Mutations in a minibinder against a DUF4919 domain-containing protein

The target was a bacterial DUF4919 domain-containing protein.

Target sequence: MRRLGLIMILLIGNSICFADAPLKLPSGAEFTKIRMAFAAKPDFSPMWKVDDERDVLLEAYKAKDYKKVSELSKPWLEKVPVDADAHLIRAQALKKLGDLAGFSYHFHCFYGLIHSIASSGDGKSPETAFKVISVAEEYYLLDEIGARLIEQNLQHPHDVMRVRLRDGTETTLYFDVSISFEATARELQPKK

Starting binder sequence: DLIEFIKAYFEELREEAEDEGEDEREVIRYMEYFLYFVLEEAEEDGDDPEYIEELKELLEALR

In silico complex, binder last:
């Protein structure tokens, strides 16, 4: 009954809509499945940050053209549903356009993707490395914890990142990049 | 209007988390991050000071 009452309130106050808003916490396990399924696709490429379609989306965002951001981010996220930054950008655009349910949905996706990465390890050793499917995900995590990259070295299958945290301390973070490395190696292999 | 949406949305999140037996600290962390995002944008955009203050009050109430 209480959920029906809340739904009625939202329907009456027609500027607020929960229709597609997730009414629960993002599940790290669910978003881990989403990331791994995306990485398992035969045509998986970890290089979505260098895609021209994404660049056009980012330019629309920089221009604060939120209608264009909404139009461009939808097909982009259908193609690359794991792009956490694009989810956040779309969430901002939808909020500006008055679509608060869509805002909440994409913020949920953004947080769930970051939480999935952050919960994959503690990054303090090779054995407890964060598991990423792309270099993009390394930077998603660094941005969210406020870590500033000082030095990065590849020690396969890890990116070993020395960073400065918000409190000024330096630490080393380990990222397991085996998925991204195997995908890149597969793309570079010639076919007969 | 956004404030009323956030309050209702957070109430639903708390109720669902309670029904599922989830850790309340995880719910609070999510809601804090949500508010940080909204507040940072509002401050950057120079939004209505009353609206910004309401966001700050919601954030403080979580702590």
């Amino acid at each position: 009954m209480r959920r029906l009452g809340l739904i009625m309130i939202l329907l009456i106050g027609n500027s607020i809509c929960f229709a597609d808003a997730p009414l629960k916490l993002p599940s790290g396990a669910e978003f881990t499945k989403i990331r791994m399924a995306f990485a398992a696709k035969p045509d998986f490429s970890p290089m979505w940050k260098v895609d021209d379609e994404r660049d056009v989306l980012l330019e629309a965002y920089k221009a604060k053209d939120y209608k264009k951001v909404s139009e461009l981010s939808k097909p982009w996220l259908e193609k690359v549903p794991v792009d956490a930054d694009a989810h956040l950008i779309r969430a901002q655009a939808l909020k500006k356009l008055g679509d608060l349910a869509g805002f909440s949905y994409h913020f949920h996706c953004f947080y769930g993707l970051i939480h999935s990465i952050a919960s994959s390890g503690d990054g303090k050793s090779p054995e407890t490395a964060f598991k990423v499917i792309s270099v993009a995900e390394e930077y998603y995590l660094l941005d969210e914890i406020g870590a500033r990259l000082i030095e990065q070295n590849l020690q396969h299958p890890h990116d070993v990142m020395r960073v400065r945290l918000r409190d000024g301390t330096e630490t080393t973070l380990y990222f397991d990049v085996s998925i991204s490395f195997e995908a890149t190696a597969r793309e570079l292999q010639p076919k007969k | 209007d956004l404030i009323e949406f956030i309050k209702a949305y957070f109430e639903e999140l708390r109720e669902e988390a309670e029904d599922e037996g989830e850790d309340e600290r995880e719910v609070i962390r999510y809601m804090e991050y949500f508010l940080y995002f909204v507040l940072e944008e509002a401050e950057e955009d120079g939004d209505d000071p009353e609206y910004i203050e309401e966001l700050k009050e919601l954030l403080e109430a979580l702590r």

All structures and outcomes below were computed, and none was tested experimentally.

The first trial introduced D19Y/R29I into the starting binder, the initial baseline. Asp19 had no steady target contact, and Arg29 grazed the target's Tyr111. The pair had essentially no effect on predicted binding. Tyr19 found no partner and Ile29 grazed the same tyrosine, suggesting that both positions were peripheral.

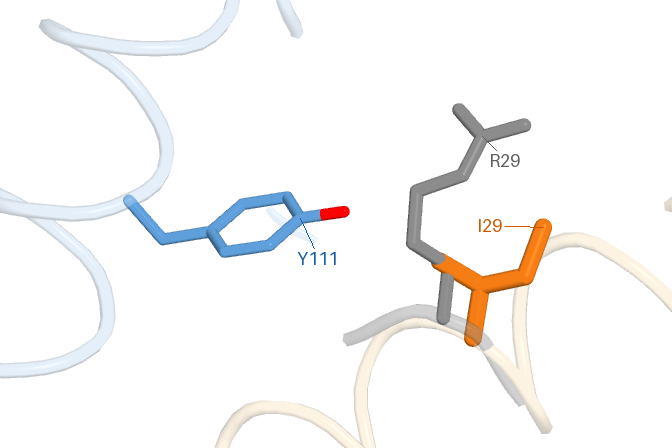
R29I beside target Tyr111, with the old side chain gray, the new one orange and target residues blue. Here and below, any dashes link polar atoms that lie close in one sampled model; the description keeps to bonds found in a majority of the models.

Y30Q/E41Y altered the binder's second helix, where Tyr30 lay against target Leu25, Pro26, Phe107 and Tyr111, and Glu41 formed a salt bridge with target Lys95. With these mutations, predicted binding weakened sharply. The binder shifted: Gln30 hydrogen-bonded to His108 and kept only Tyr111 of its former partners, while Tyr41 rested on Gln92. Losing the aromatic packing, the charge pair or both probably caused the decline.

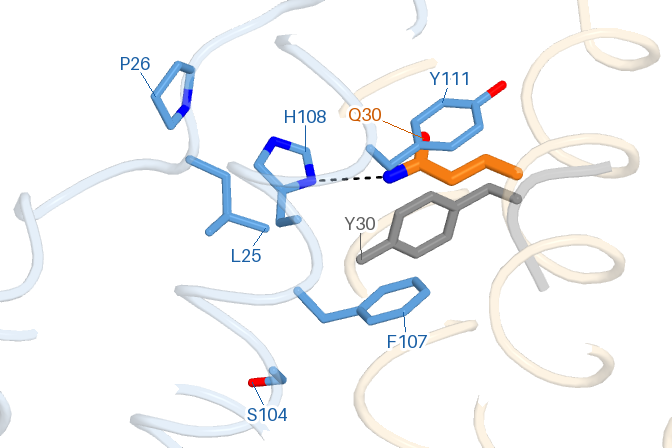
Y30Q with target Leu25, Pro26, Phe107, His108 and Tyr111.

Y9F/E15I/V27I/E41G came next. Tyr9, in the first helix, hydrogen-bonded to the backbone of target Pro22 and touched Leu23 and Ser104. Glu15 had no steady partner, Val27 brushed Leu25, and Glu41 paired with Lys95. This binder was predicted to engage the target far less tightly than the baseline did. Phe9 contacted Leu25 and Ser104 without the hydrogen bond, and the other new residues made no steady contact. Glycine removed the salt bridge and may also have loosened the helix.

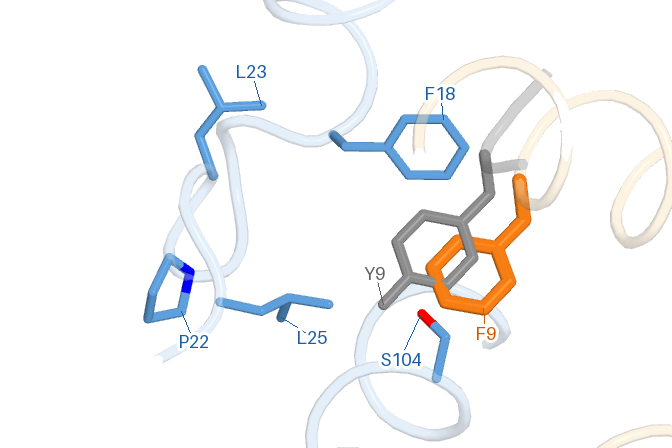
Y9F with target Pro22, Leu23, Leu25 and Ser104.

F5H/Y33K replaced two binder aromatics. Phe5 sat against target Phe18, Leu100 and Ser104, while Tyr33 contacted Phe107, Phe110 and Tyr111 and hydrogen-bonded to Glu144. Much tighter binding was computed, and this variant became the baseline. His5 stayed against Leu100 and hydrogen-bonded to its backbone and to Ser104. Lys33 retained Phe110 and Tyr111 and formed a salt bridge with Glu144. Both residues plausibly combined packing with a better polar match, although their contributions were not separated.

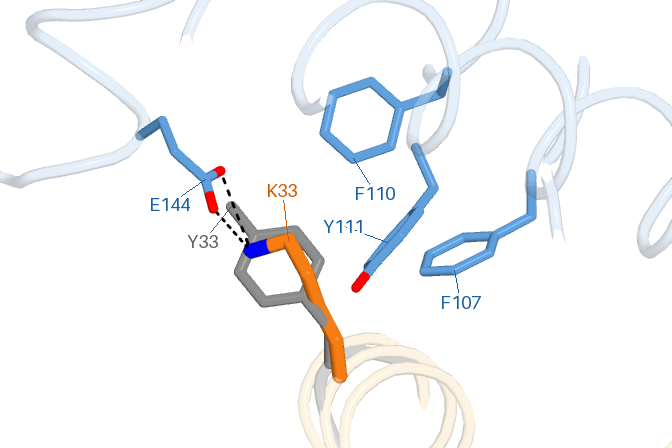
Y33K with target Phe107, Phe110, Tyr111 and Glu144.

E12S/E26Q changed binder Glu12, which in this baseline paired with target Arg3 and touched Leu23, and Glu26, which skimmed Leu25. The variant showed essentially unchanged predicted binding, and the baseline stood. Ser12 lost the salt bridge and only brushed Leu23, while Gln26 still skimmed Leu25. The Arg3 pairing therefore appeared dispensable.

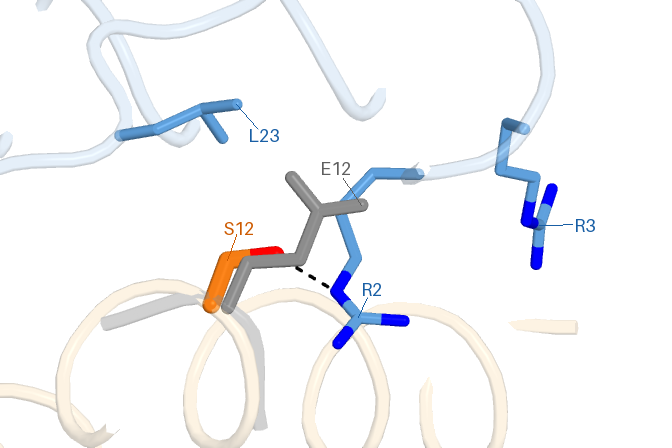
E12S with target Arg2, Arg3 and Leu23.

In E12Q/E20N/F34Y/Y51T, the affected binder residues were Glu12, against target Arg3 and Leu23; Phe34, against Phe103 and Phe107; and Glu20 and Tyr51, neither with a steady contact. The predicted verdict was stabilizing for binding, and all four mutations entered the baseline. Tyr34 kept both aromatic partners and added a hydrogen bond to Ser104. Gln12 kept only Leu23, while Asn20 and Thr51 remained unengaged. The added hydroxyl was the likeliest source of the gain, though it was not tested alone.

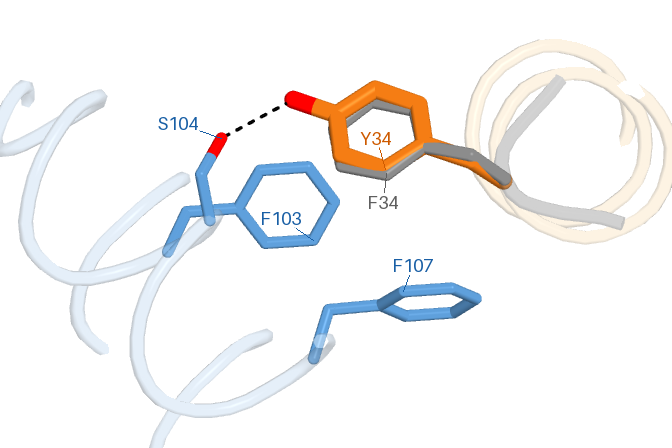
F34Y with target Phe103, Ser104 and Phe107.

Y9H/E26D altered binder Tyr9, which now rested only on target Ser104, and Glu26, which lightly touched Leu25 and His115. The mutations left predicted binding about the same and were not retained. His9 contacted Pro22 and Ser104, and Asp26 grazed Leu25. The smaller ring seemed an adequate substitute at this site.

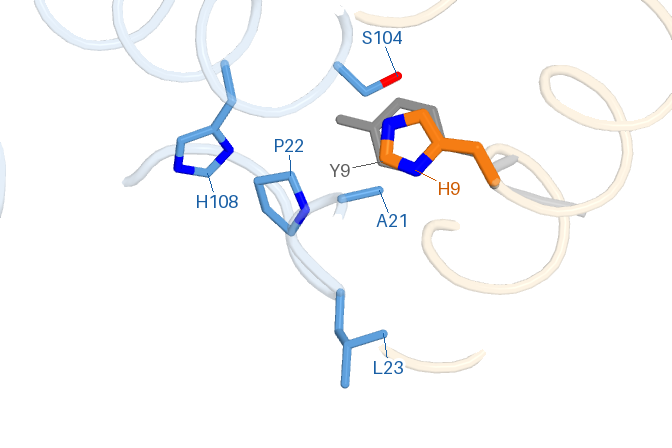
Y9H with target Pro22, Leu23 and Ser104.

Y9H/V38L combined the same replacement beside target Ser104 with one at binder Val38, which lay against Lys95 and Phe103. With this pair, modelled binding held steady, and the baseline was kept. His9 again reached Pro22, and Leu38 kept both of valine's partners, suggesting room for a larger aliphatic side chain but no evident benefit.

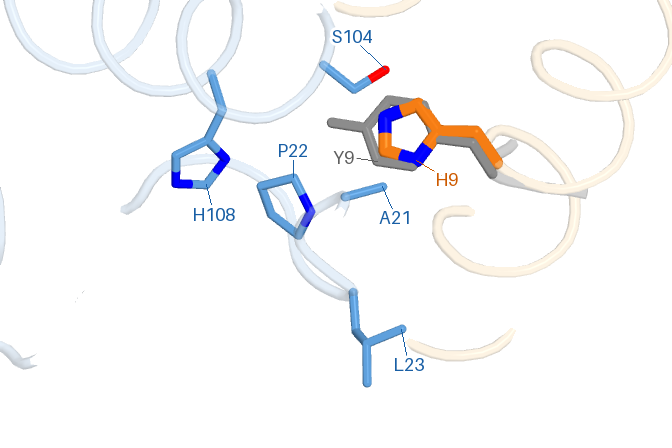
Y9H near target Ala21, Pro22 and Ser104.

H5Y/Y9S/L13D/D45Q changed four contacting binder residues. His5 hydrogen-bonded to target Leu100 and Ser104, Tyr9 touched Ser104, Leu13 lay against Leu23 and Lys24, and Asp45 paired with Lys96. This binder was expected to engage the target far less tightly than the baseline did. No reliable bound arrangement emerged, so new contacts could not be assigned. Placing a charge beside Leu23 while disturbing several other contacts may have been responsible.

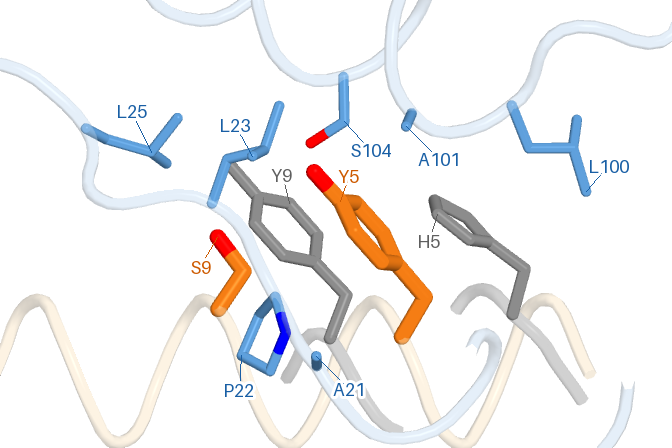
H5Y and Y9S with target Pro22, Leu23, Leu100 and Ser104.

Y9H/D19E replaced binder Tyr9, next to target Ser104, and Asp19, which lacked a steady partner. The computed binding was virtually unaltered, as was the choice of baseline. His9 touched Pro22 and Ser104, and Glu19 remained unengaged, consistent with position 19 lying outside the interface.

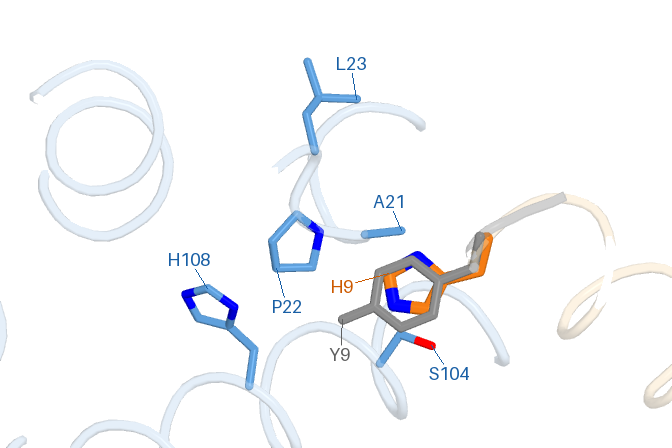
Y9H beside target Pro22, Ser104 and His108.

Y9R/E41Y exchanged binder Tyr9, on target Ser104, and Glu41, which now bridged both Lys95 and Lys96. The variant showed greatly reduced predicted binding. Arg9 hydrogen-bonded to the Pro22 backbone, and Tyr41 contacted Tyr61, Tyr66, Gln92 and Lys96, with a hydrogen bond to Tyr66. However, both of Glu41's salt bridges disappeared, and binder Phe37 lost Gln92 and Phe103. The new contacts apparently could not replace the charge pairing and central packing.

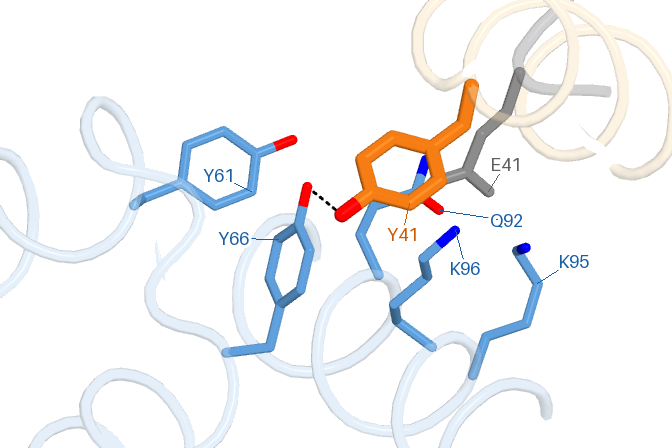
E41Y with target Tyr61, Tyr66, Gln92, Lys95 and Lys96.

H5F/E22S/E26L/E41Q altered binder His5, hydrogen-bonded to target Leu100 and Ser104; Glu22 and Glu26, both marginally touching Leu25; and Glu41, paired with the two lysines. The prediction classed this set as strongly destabilizing for binding. Phe5 contacted Leu100 and Ala101 without hydrogen bonds, Ser22 and Leu26 made little or no contact, and Gln41 hydrogen-bonded to Gln92. Since glutamine preserves glutamate's size, charge may have mattered at position 41, but the loss of His5 could equally explain the result.

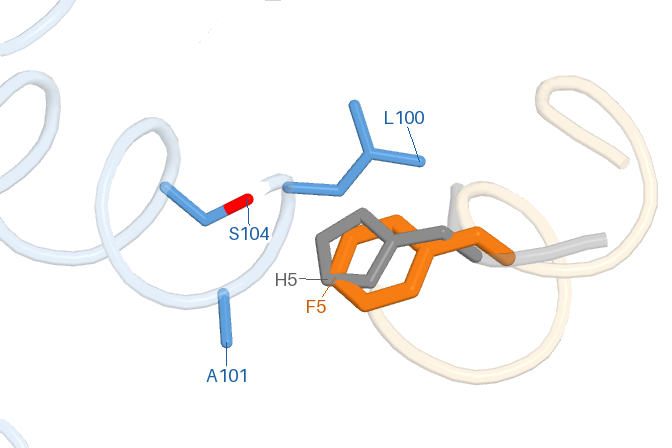
H5F with target Leu100, Ala101 and Ser104.

Y9L/F37S replaced binder Tyr9, on target Ser104, and Phe37, nestled among Leu88, Gln92, Phe103 and Phe107. The pair greatly weakened predicted binding. Leu9 made only glancing contacts. Ser37 hydrogen-bonded to Gln92 and still touched Phe107, but lost Leu88 and Phe103. Serine was probably too small and polar for this hydrophobic site, although Leu9 may have contributed.

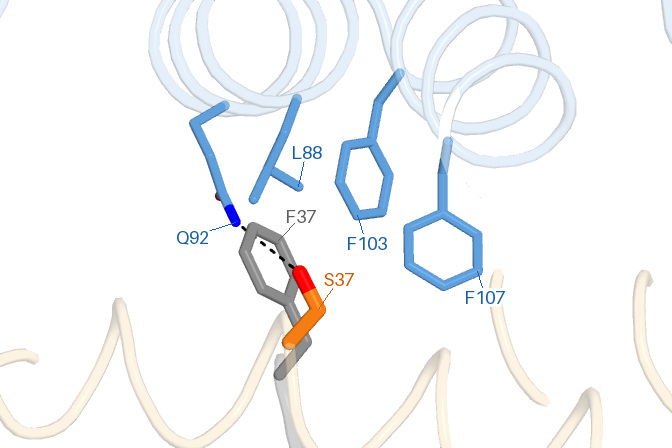
F37S with target Leu88, Gln92, Phe103 and Phe107.

Y9H/D23S changed binder Tyr9, against target Ser104, and Asp23, a loop residue without steady contacts. With these mutations, predicted binding stayed level, and neither was adopted. His9 touched Ala21, Pro22 and Ser104, while Ser23 made no steady contact. Binder Leu13 lost target Leu23 as binder Val27 gained Leu25, suggesting an even exchange of packing.

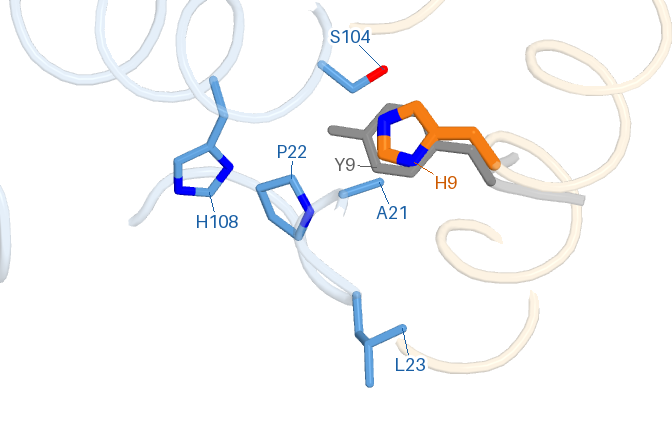
Y9H with target Ala21, Pro22 and Ser104.

D1G/Y9H altered the binder's terminal Asp1, which grazed target Leu100, and Tyr9, on Ser104. This binder was modelled to engage the target about as tightly as the baseline, which was retained. Gly1 still grazed Leu100, and His9 again contacted Ala21, Pro22 and Ser104. The terminal side chain appeared to contribute little.

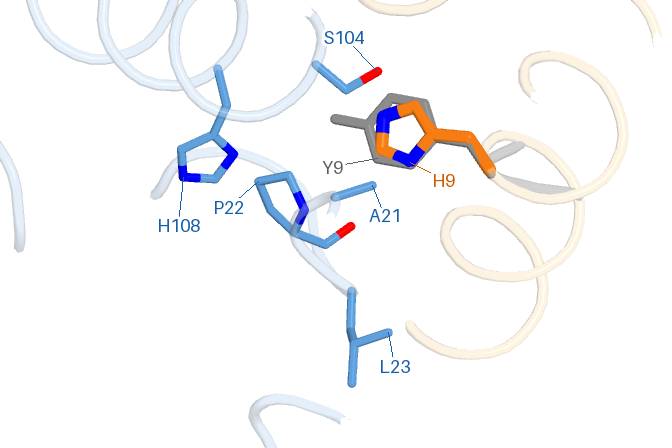
Y9H among target Ala21, Pro22, Leu23 and Ser104.

L2N/E26K/E41K/D45S changed binder Leu2, against target Lys95; Glu26, skimming Leu25 and His115; and Glu41 and Asp45, the acidic partners of Lys95 and Lys96. Far weaker binding was computed. The binder could not be placed with confidence. Removing both acids and setting a lysine opposite the target's lysines plausibly turned attraction into repulsion.

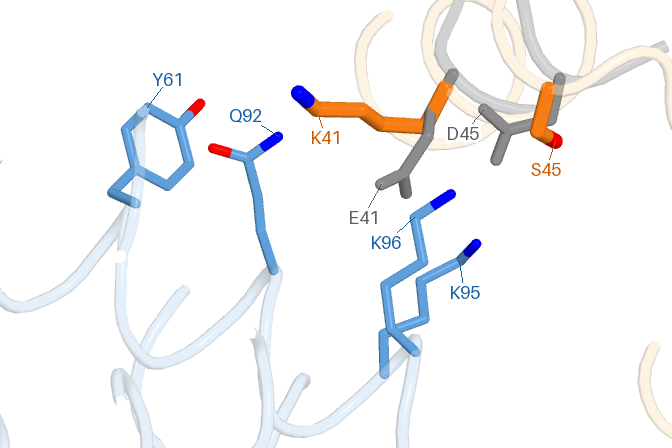
E41K and D45S, laid onto the baseline's pose, with target Tyr61, Gln92, Lys95 and Lys96.

The best design overall carried F5H/E12Q/E20N/Y33K/F34Y/Y51T. It had a confidently modelled interface and was predicted to bind far better than the starting binder.

Final binder sequence: DLIEHIKAYFEQLREEAEDNGEDEREVIRYMEKYLYFVLEEAEEDGDDPETIEELKELLEALR

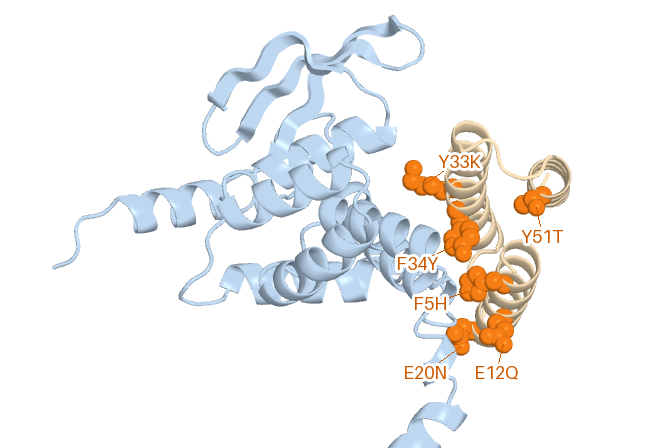
The final complex, with the target pale blue, the binder pale orange and side chains differing from the start as orange spheres.

The predictions favored a binder with aromatic residues at positions 30, 34 and 37, covering the hydrophobic surface around target Phe103 and Phe107, and with Leu13 against the target's Leu23 loop. Around this core they favored matched polar groups: binder His5 and Tyr34 at target Ser104, Lys33 at Glu144, and Glu41 and Asp45 at Lys95 and Lys96. Binder position 9 accepted tyrosine or histidine, position 38 accepted valine or leucine, and positions 1, 12, 19, 23, 26 and 29 tolerated change. The predictions argued against smaller polar replacements for the core aromatics and against giving up the acid at position 41. Every variant lacking Glu41 fared far worse, although each also carried other mutations.